The surface that the binder covers on its target, a bacterial protein-tyrosine-phosphatase, combines β-strands with neighbouring helices and loops rich in charged side chains. The 72-residue minibinder pairs its first strand with the target's strands, while its first and third helices lie against the surrounding surface. All structures and binding effects described here are computed, not measured.

The target sequence is: MGNICRSPTAEGVMRAKLRAAGLDARIEVESAGTHGYHVGEAPDRRTCQAAQRRGYDLSGLRGRQVAAEDFARFDWILAADRQNLALLNAKCPPSYRGKLHLLLEPLPGGQEVPDPYYGGADGFDRVLDLVEAACDAWLLRVVGDAERAAR

The starting design, which serves as the initial lead, is: LIRIRIVKDPEELFRKRAAETRARVAAYPELLARFDRDQRELAGIGDVDERLRIGFKRLYSLLDGVMEAERQ

Computed backbone of the complex, before any changes:
């Protein structure tokens, strides 16, 4: 999808967790879509409302498209589902493919973040539940790797 | 998708976040005035780590104000 539901949710949640851990100056997170037709658009209103009920502000985020330089510039690139991961793998230089992961990889069951766009309102809360759990796990992994790299 | 990186230049990240915050508060004159005052006060803090720590907190406070203003 073009960065209006799942990925802005993940960015907002991860930023909030980085802020709470005191790491918001040391670790940057940005969301993007694999396609360009939502570039510059605000996140879906329903997504913003569900996130807002949990204290996350997504209203300042705007849609972006993944760029070729991202594979070198970022250390981890986390896809919401296997379709997006496959598209990233096809574009990613072989040496950077180790940076590509499923967002829910740390969670059991091989789960993907469901696309809530055409579903009912509780789909946005389900996305938030999954994203919160995954971001907790990624925070630990990212901090651990950051400490090892800094030695 | 989301993209994550370890920041090598936290002052550069702060400048990026400050510019984003300024764009959001620009529609709200009282919040813009607070942003400008905060930037002047930060310029008086010599210790970089302390300046950045306080600076990020001030940006979050401004964004909380934007959220409140937009509910009205």
């Amino acid at each position: 999808m073009g960065n209006i539901c799942r990925s802005p949710t993940a960015e907002g949640v991860m930023r909030a967790k980085l802020r709470a851990a005191g790491l918001d100056a040391r670790i940057e997170v940005e969301s993007a879509g694999t396609h360009g037709y939502h570039v510059g658009e605000a996140p879906d209103r329903r997504t913003c409302q569900a996130a807002q009920r949990r204290g996350y502000d997504l209203s300042g985020l705007r849609g972006r498209q993944v760029a070729a330089e991202d594979f070198a510039r970022f250390d981890w690139i986390l896809a919401a589902d296997r379709q997006n991961l496959a598209l990233l793998n096809a574009k990613c230089p072989p040496s950077y493919r180790g940076k590509l992961h499923l967002l829910l990889e740390p969670l059991p069951g091989g789960q993907e973040v469901p696309d809530p766009y055409y579903g009912g309102a509780d789909g946005f809360d389900r996305v938030l539940d999954l994203v919160e759990a995954a971001c907790d796990a990624w925070l630990l992994r990212v901090v651990g790797d950051a400490e090892r790299a800094a030695r | 998708l989301i993209r994550i990186r370890i920041v090598k230049d936290p002052e550069e990240l702060f400048r990026k976040r400050a510019a984003e915050t300024r764009a959001r508060v620009a529609a709200y004159p009282e919040l813009l005035a607070r942003f400008d005052r905060d930037q002047r006060e930060l310029a008086g803090i010599g210790d970089v780590d302390e300046r950045l720590r306080i600076g990020f907190k001030r940006l979050y406070s401004l964004l909380d104000g934007v959220m409140e203003a937009e509910r009205q």

If Ile2→Val and Asp64→Glu go ahead together, the current lead is predicted to be matched as a binder. In the binder's strand, Val2 keeps the backbone hydrogen bond to the target's Leu78 but packs only against Ser7 and Ala10, fewer partners than isoleucine reaches. Glu64, in the third helix, gives up a marginal contact with the target's Arg19. These contacts seem dispensable here, and the lead is unchanged.

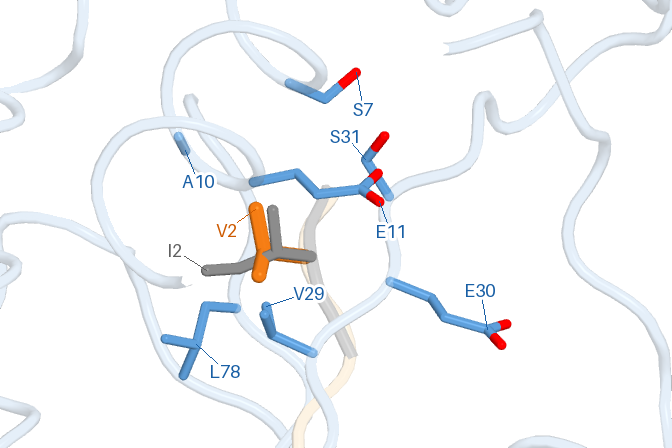
Ile2→Val near the target's Ser7, Ala10 and Leu78, with the old side chain gray, the new one orange and target residues blue. Throughout, dashed lines are the polar contacts of just the one model drawn; the discussion ignores those that don't recur across predictions.

Our model suggests that Leu1→Ser with Tyr60→His enhances recognition of the target. Ser1 trades packing against the target's Ala32 and Leu88 for an additional hydrogen bond to the Ala32 backbone. His60, in the third helix, stops packing on the target's Asp24 but retains the hydrogen bond to it and the contact with Arg19. Small polar groups may suit both sites, although neither replacement can be credited alone. Both are carried forward.

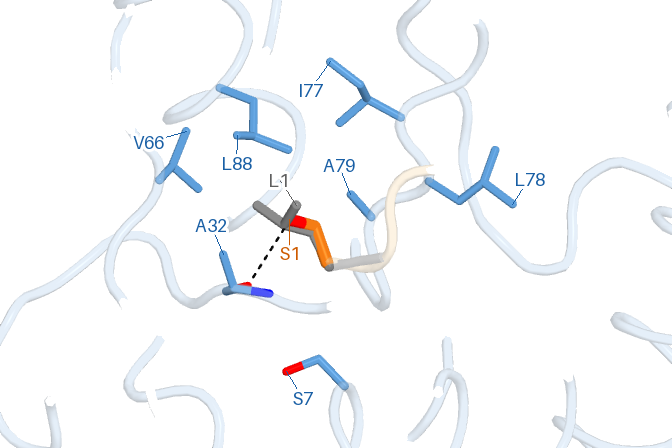
Leu1→Ser beside the target's Ala32, Val66 and Leu88.

The Arg17→Tyr variant is expected to show weaker binding than the current lead. Arg17, in the first helix, forms a salt bridge with the target's Glu28 despite lying near the like-charged Arg15. Tyrosine merely packs against Arg15, so losing the bridge apparently costs more than relieving the repulsion gains. Arginine stays.

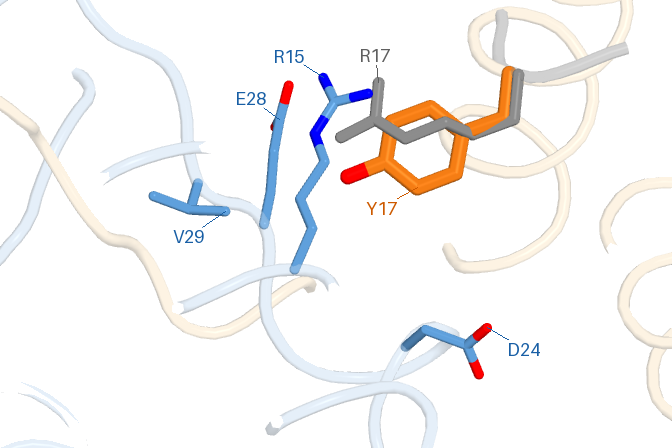
Arg17→Tyr with the target's Arg15, Asp24, Glu28 and Val29.

Prediction places Val7→Leu far below the current lead. Val7 sits in the loop just after the binder's strand, packing against the target's Ala25 through Glu28 and making a backbone hydrogen bond to Arg26. With leucine, no reliable bound arrangement emerges. The site may need a compact, β-branched side chain, and valine is retained.

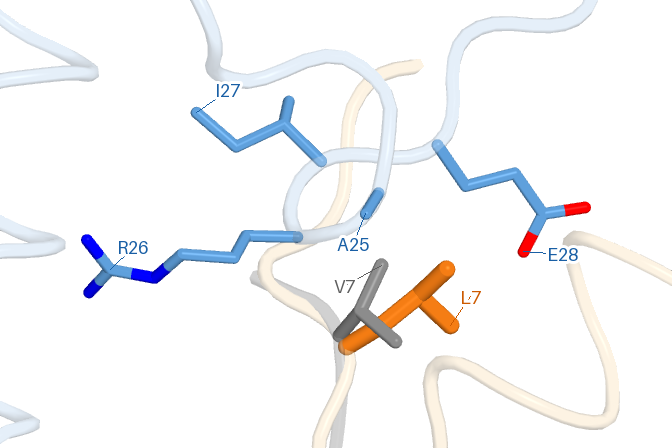
Val7→Leu against the target's Ala25, Arg26, Ile27 and Glu28.

For Pro10→Met with Lys16→Asn, predicted binding falls sharply. In the lead's first helix, Pro10 rests on the target's Ala25 and Lys16 forms salt bridges with Glu28 and Glu30. The variant cannot be placed on the target with confidence. Removing the charge is a plausible cause, but so is losing a rigid proline at the start of the helix, and the pair is discarded.

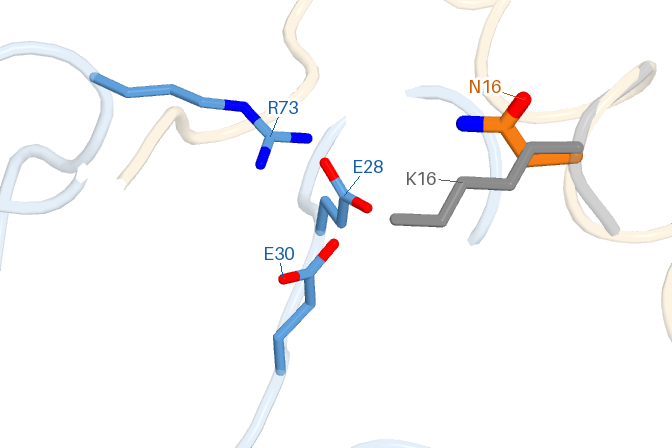
Lys16→Asn, laid onto the earlier design's pose, near the target's Glu28, Glu30 and Arg73.

Should Arg5→Met go ahead, the current lead is expected to remain by far the better binder. From the binder's strand, Arg5 engages the target's Glu28 through both a backbone hydrogen bond and a salt bridge, and also packs on Phe74. Methionine offers a long side chain without the charge, and its binding mode is uncertain. The salt bridge probably helps to locate the strand, and Arg5 is kept.

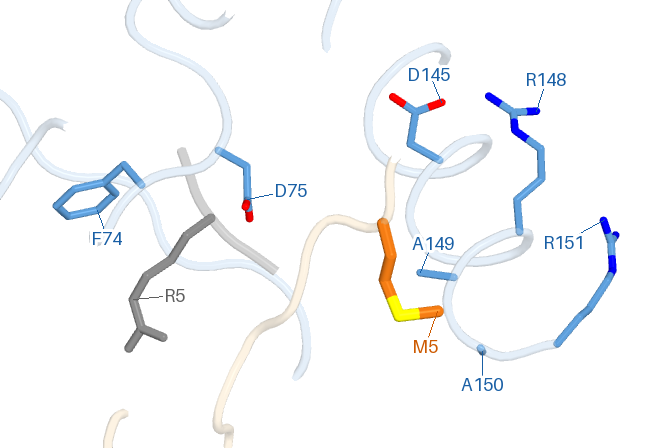
Arg5→Met, laid onto the earlier design's pose, with target residues including Phe74, Asp75 and Asp145.

Modelling suggests that Phe56→Tyr improves recognition of the target. Either ring packs from the third helix against the target's Asp24 and Ala25, and the added hydroxyl makes no evident hydrogen bond, so the local contacts do not explain the gain. Elsewhere, the binder's Arg17 now packs on the target's Arg15 and donates a hydrogen bond to the Val29 backbone, which may contribute. Tyr56 joins the lead.

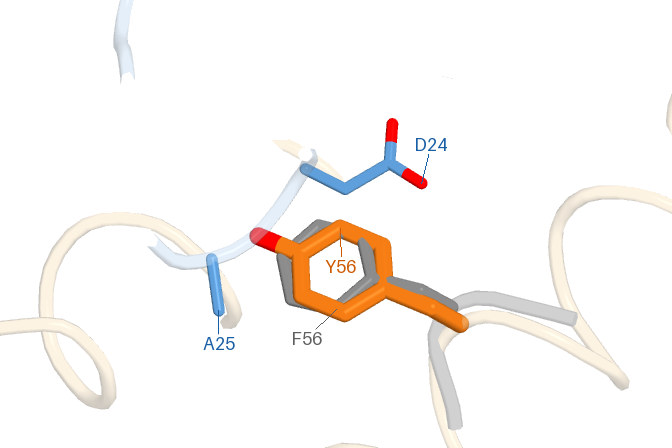
Phe56→Tyr beside the target's Asp24 and Ala25.

The variant carrying Leu13→Lys and Asp64→Trp is predicted to bind much more weakly than the current lead. Leu13, in the first helix, packs on the target's Glu28, which lysine only grazes despite its complementary charge. Asp64 forms a salt bridge with the target's Arg19 in this lead, whereas tryptophan finds no lasting partner. The binder's Lys16 also loses both its salt bridges. Either replacement could be responsible, and neither is adopted.

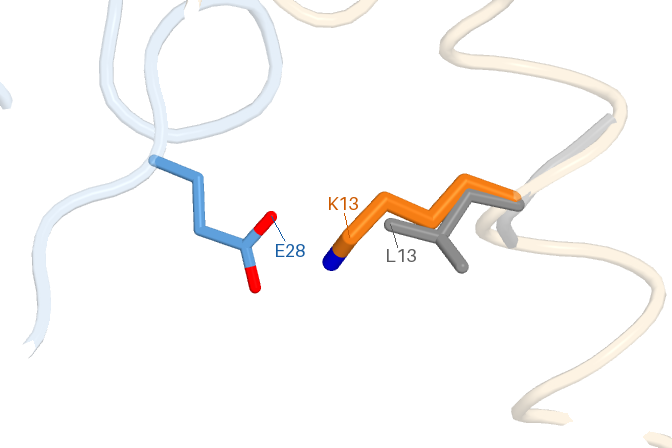
Leu13→Lys near the target's Glu28, with the old binder laid onto the new pose.

Computed binding puts Glu70→Gln level with the current lead. Glu70, late in the third helix, lies close to the like-charged Asp57 of the target. Glutamine removes that pairing but only brushes Asp57 and Ser59. The repulsion appears to matter little at this margin of the interface, and the lead keeps glutamate.

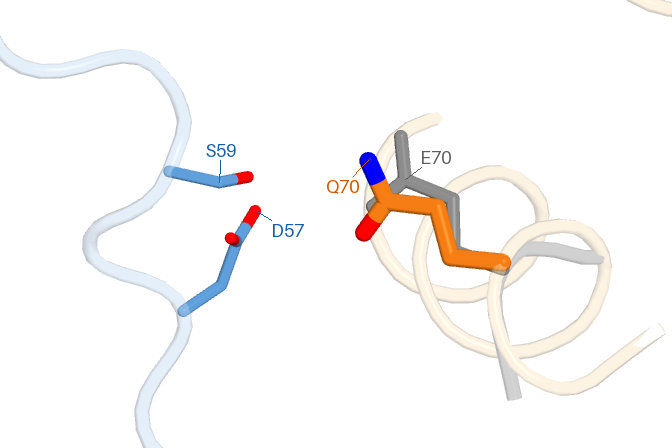
Edge-of-interface replacement Glu70→Gln with the target's Asp57 and Ser59.

When Arg17→Tyr is tried on the lead that contains Tyr56, predicted binding goes down. Tyrosine preserves the packing on the target's Arg15 but forfeits the hydrogen bond to the Val29 backbone. Arg17 has now proved preferable with two different polar partners, which suggests that its flexible, hydrogen-bonding side chain is useful here. It remains in place.

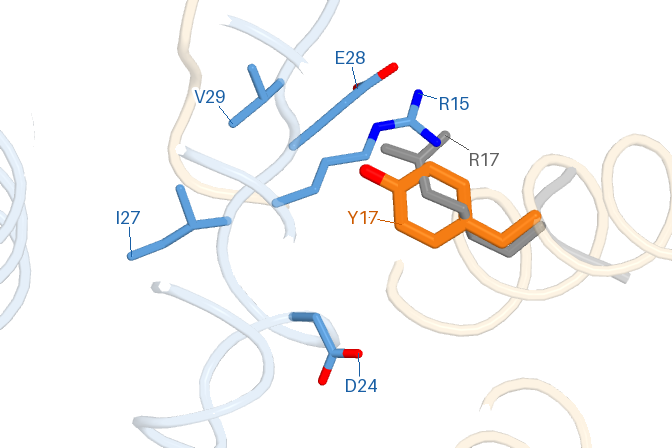
Arg17→Tyr among the target's Arg15, Ile27, Glu28 and Val29.

If Leu13→Ile and Arg17→Met are made together, the current lead is predicted to stay much the better binder. The variant has no dependable placement, leaving no contacts to compare with those of Leu13 on the target's Glu28 and Arg17 on Arg15 and Val29. Methionine lacks arginine's hydrogen-bond donors, and β-branched isoleucine is less suited to a helix than leucine. Either could matter, and this round leaves the lead unchanged.

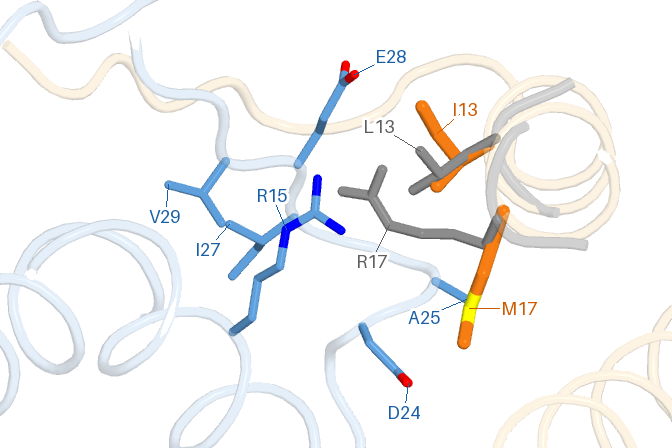
Leu13→Ile and Arg17→Met near the target's Arg15, Glu28 and Val29.

Our model suggests that Arg5→Leu with Asp64→Gln severely hinders recognition of the target. The binder adopts a different pose, in which Leu5 abandons the target's Glu28 and makes backbone hydrogen bonds with Trp76 and Leu78 instead. Gln64 loses the salt bridge to the target's Arg19. Although the effects are not separable, the shift agrees with the methionine result in suggesting that Arg5 holds the strand in register. Both replacements are dropped.

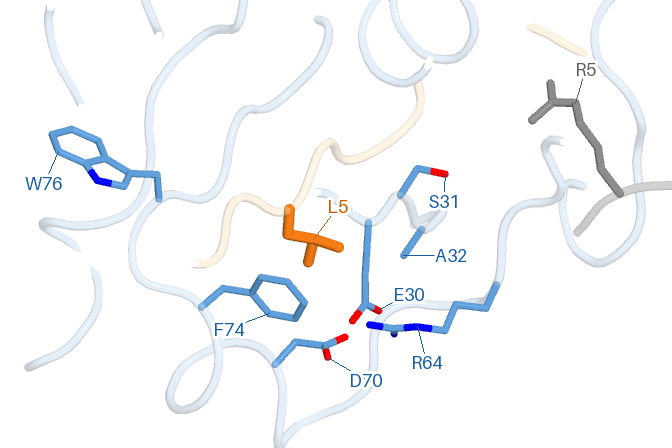
Arg5→Leu near the target's Glu30, Phe74 and Trp76, with the old binder laid onto the new pose.

The Ile6→Phe variant should, by prediction, bind more weakly than the current lead. At the end of the strand, phenylalanine keeps isoleucine's contacts with the target's Asp75, Trp76 and Ala146 and adds packing on Ile27 and Val142. However, the binder's Ile4 loses Val142, and its Arg5 loses packing on Arg73. The ring may crowd its neighbours more than it fills empty space, and Ile6 stays.

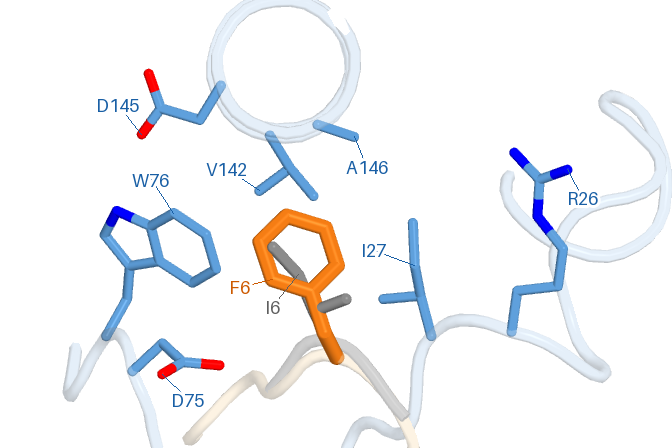
Ile6→Phe among the target's Ile27, Trp76, Val142 and Ala146.

Prediction ranks Tyr56→Phe with Met67→Arg below the current lead. Phe56 still rests on the target's Asp24 and Ala25, while Arg67, in the third helix, packs on Asp57 as methionine does, without forming a salt bridge. The binder's Arg17 loses the contacts it gained alongside Tyr56. Undoing that earlier replacement could account for the decline, so the effect of Arg67 is unresolved. The lead is retained.

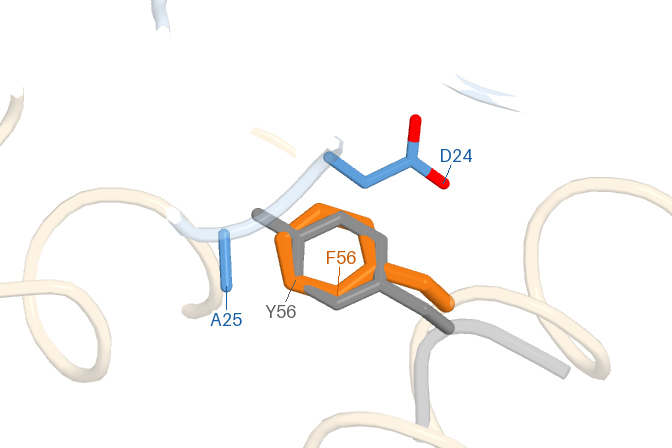
Tyr56→Phe against the target's Asp24 and Ala25.

With Arg24→Tyr, modelled binding declines. In the first helix, Arg24 forms a salt bridge with the target's Asp57, hydrogen-bonds to Ser59 and packs on Gly60. Tyrosine keeps the latter two contacts and adds a bond to the Ser59 backbone, but loses the bridge, and the binder's Asp64 also parts from the target's Arg19. Extra hydrogen bonding seems a poor substitute for charge pairing here, and arginine is kept.

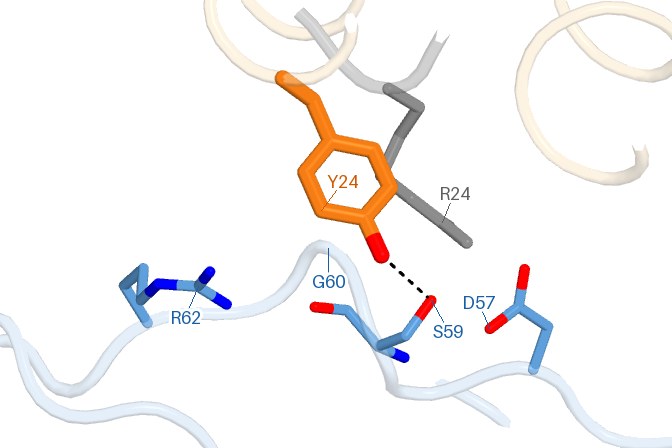
Arg24→Tyr beside the target's Asp57, Ser59 and Gly60.

If Lys16→Leu and Arg17→Lys go ahead, the current lead is expected to outperform the variant by a wide margin. No trustworthy complex is obtained. Leucine cannot reproduce the salt bridges of Lys16 to the target's Glu28 and Glu30, and lysine at position 17 keeps the charge but lacks arginine's broad hydrogen-bonding group. The result again points towards Lys16 without isolating it, and neither replacement is taken up.

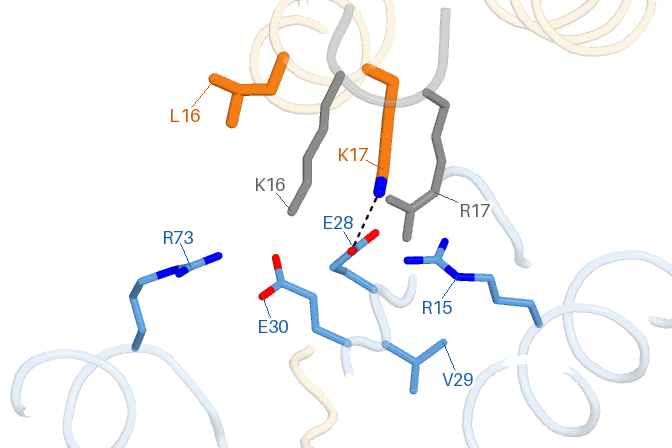
Lys16→Leu and Arg17→Lys with the target's Arg15, Glu28, Val29 and Glu30.

Our model suggests that Leu13→Tyr with Ser61→Thr strengthens recognition of the target. Tyr13 packs on the target's Glu28 as leucine does, and position 61, in the third helix, has no persistent target contact in either form. The binder's Arg17 exchanges its Arg15 packing and Val29 hydrogen bond for a salt bridge with the target's Asp24, on which the binder's His60 now also packs. The benefit may therefore be indirect, and cannot be assigned to either replacement alone. Both are carried forward.

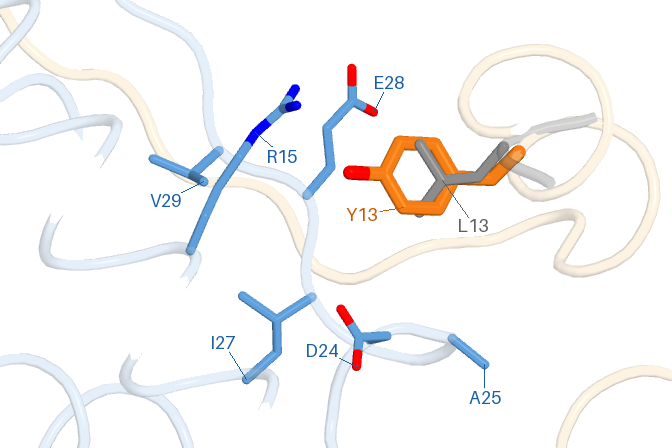
Leu13→Tyr with the target's Asp24, Ala25 and Glu28.

This variant is the best design overall. It combines Leu1→Ser, Leu13→Tyr, Phe56→Tyr, Tyr60→His and Ser61→Thr, has a confidently modelled interface, and is predicted to bind far better than the starting design.

Its sequence is: SIRIRIVKDPEEYFRKRAAETRARVAAYPELLARFDRDQRELAGIGDVDERLRIGYKRLHTLLDGVMEAERQ

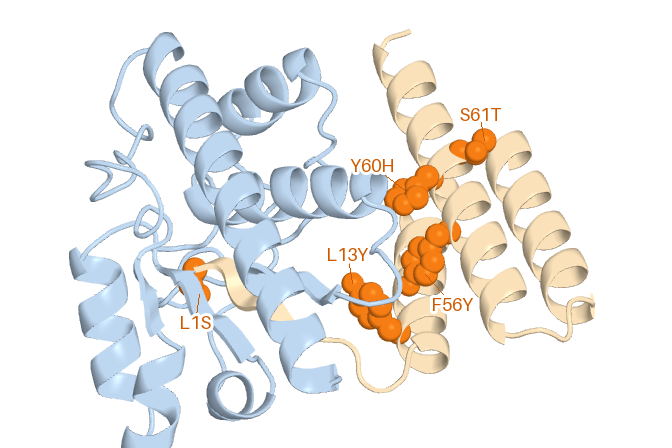
The final complex, with the target pale blue, the binder pale orange and the side chains that differ from the start as orange spheres.

For this target, the predictions favor a binder whose first seven residues make backbone hydrogen bonds along the target's Arg26 to Ala32 and Asp75 to Leu78. Aliphatic side chains at binder positions 2, 4, 6 and 7 supply the packing, and enlarging Ile6 or Val7 is disfavored. Positive charges meet the target's acidic residues: Arg3 pairs with Asp70, Arg5 with Glu28, Lys16 with Glu28 and Glu30, Arg17 with Asp24, and Arg24 with Asp57. Neutral replacements are best avoided at positions 5, 17 and 24, and probably at 16, which changes only in combination.

Around this core, the predictions favor tyrosine at binder position 56 and, on the evidence of paired replacements, Ser1 with His60 and Tyr13 with Thr61. The binder's Glu20 and Asp64 complement the target's Arg15 and Arg19, although their individual value is untested, while position 70 accepts a neutral amide. Additional bulk or contacts do not by themselves improve predicted binding, and are best avoided where they crowd the strand or displace a salt bridge.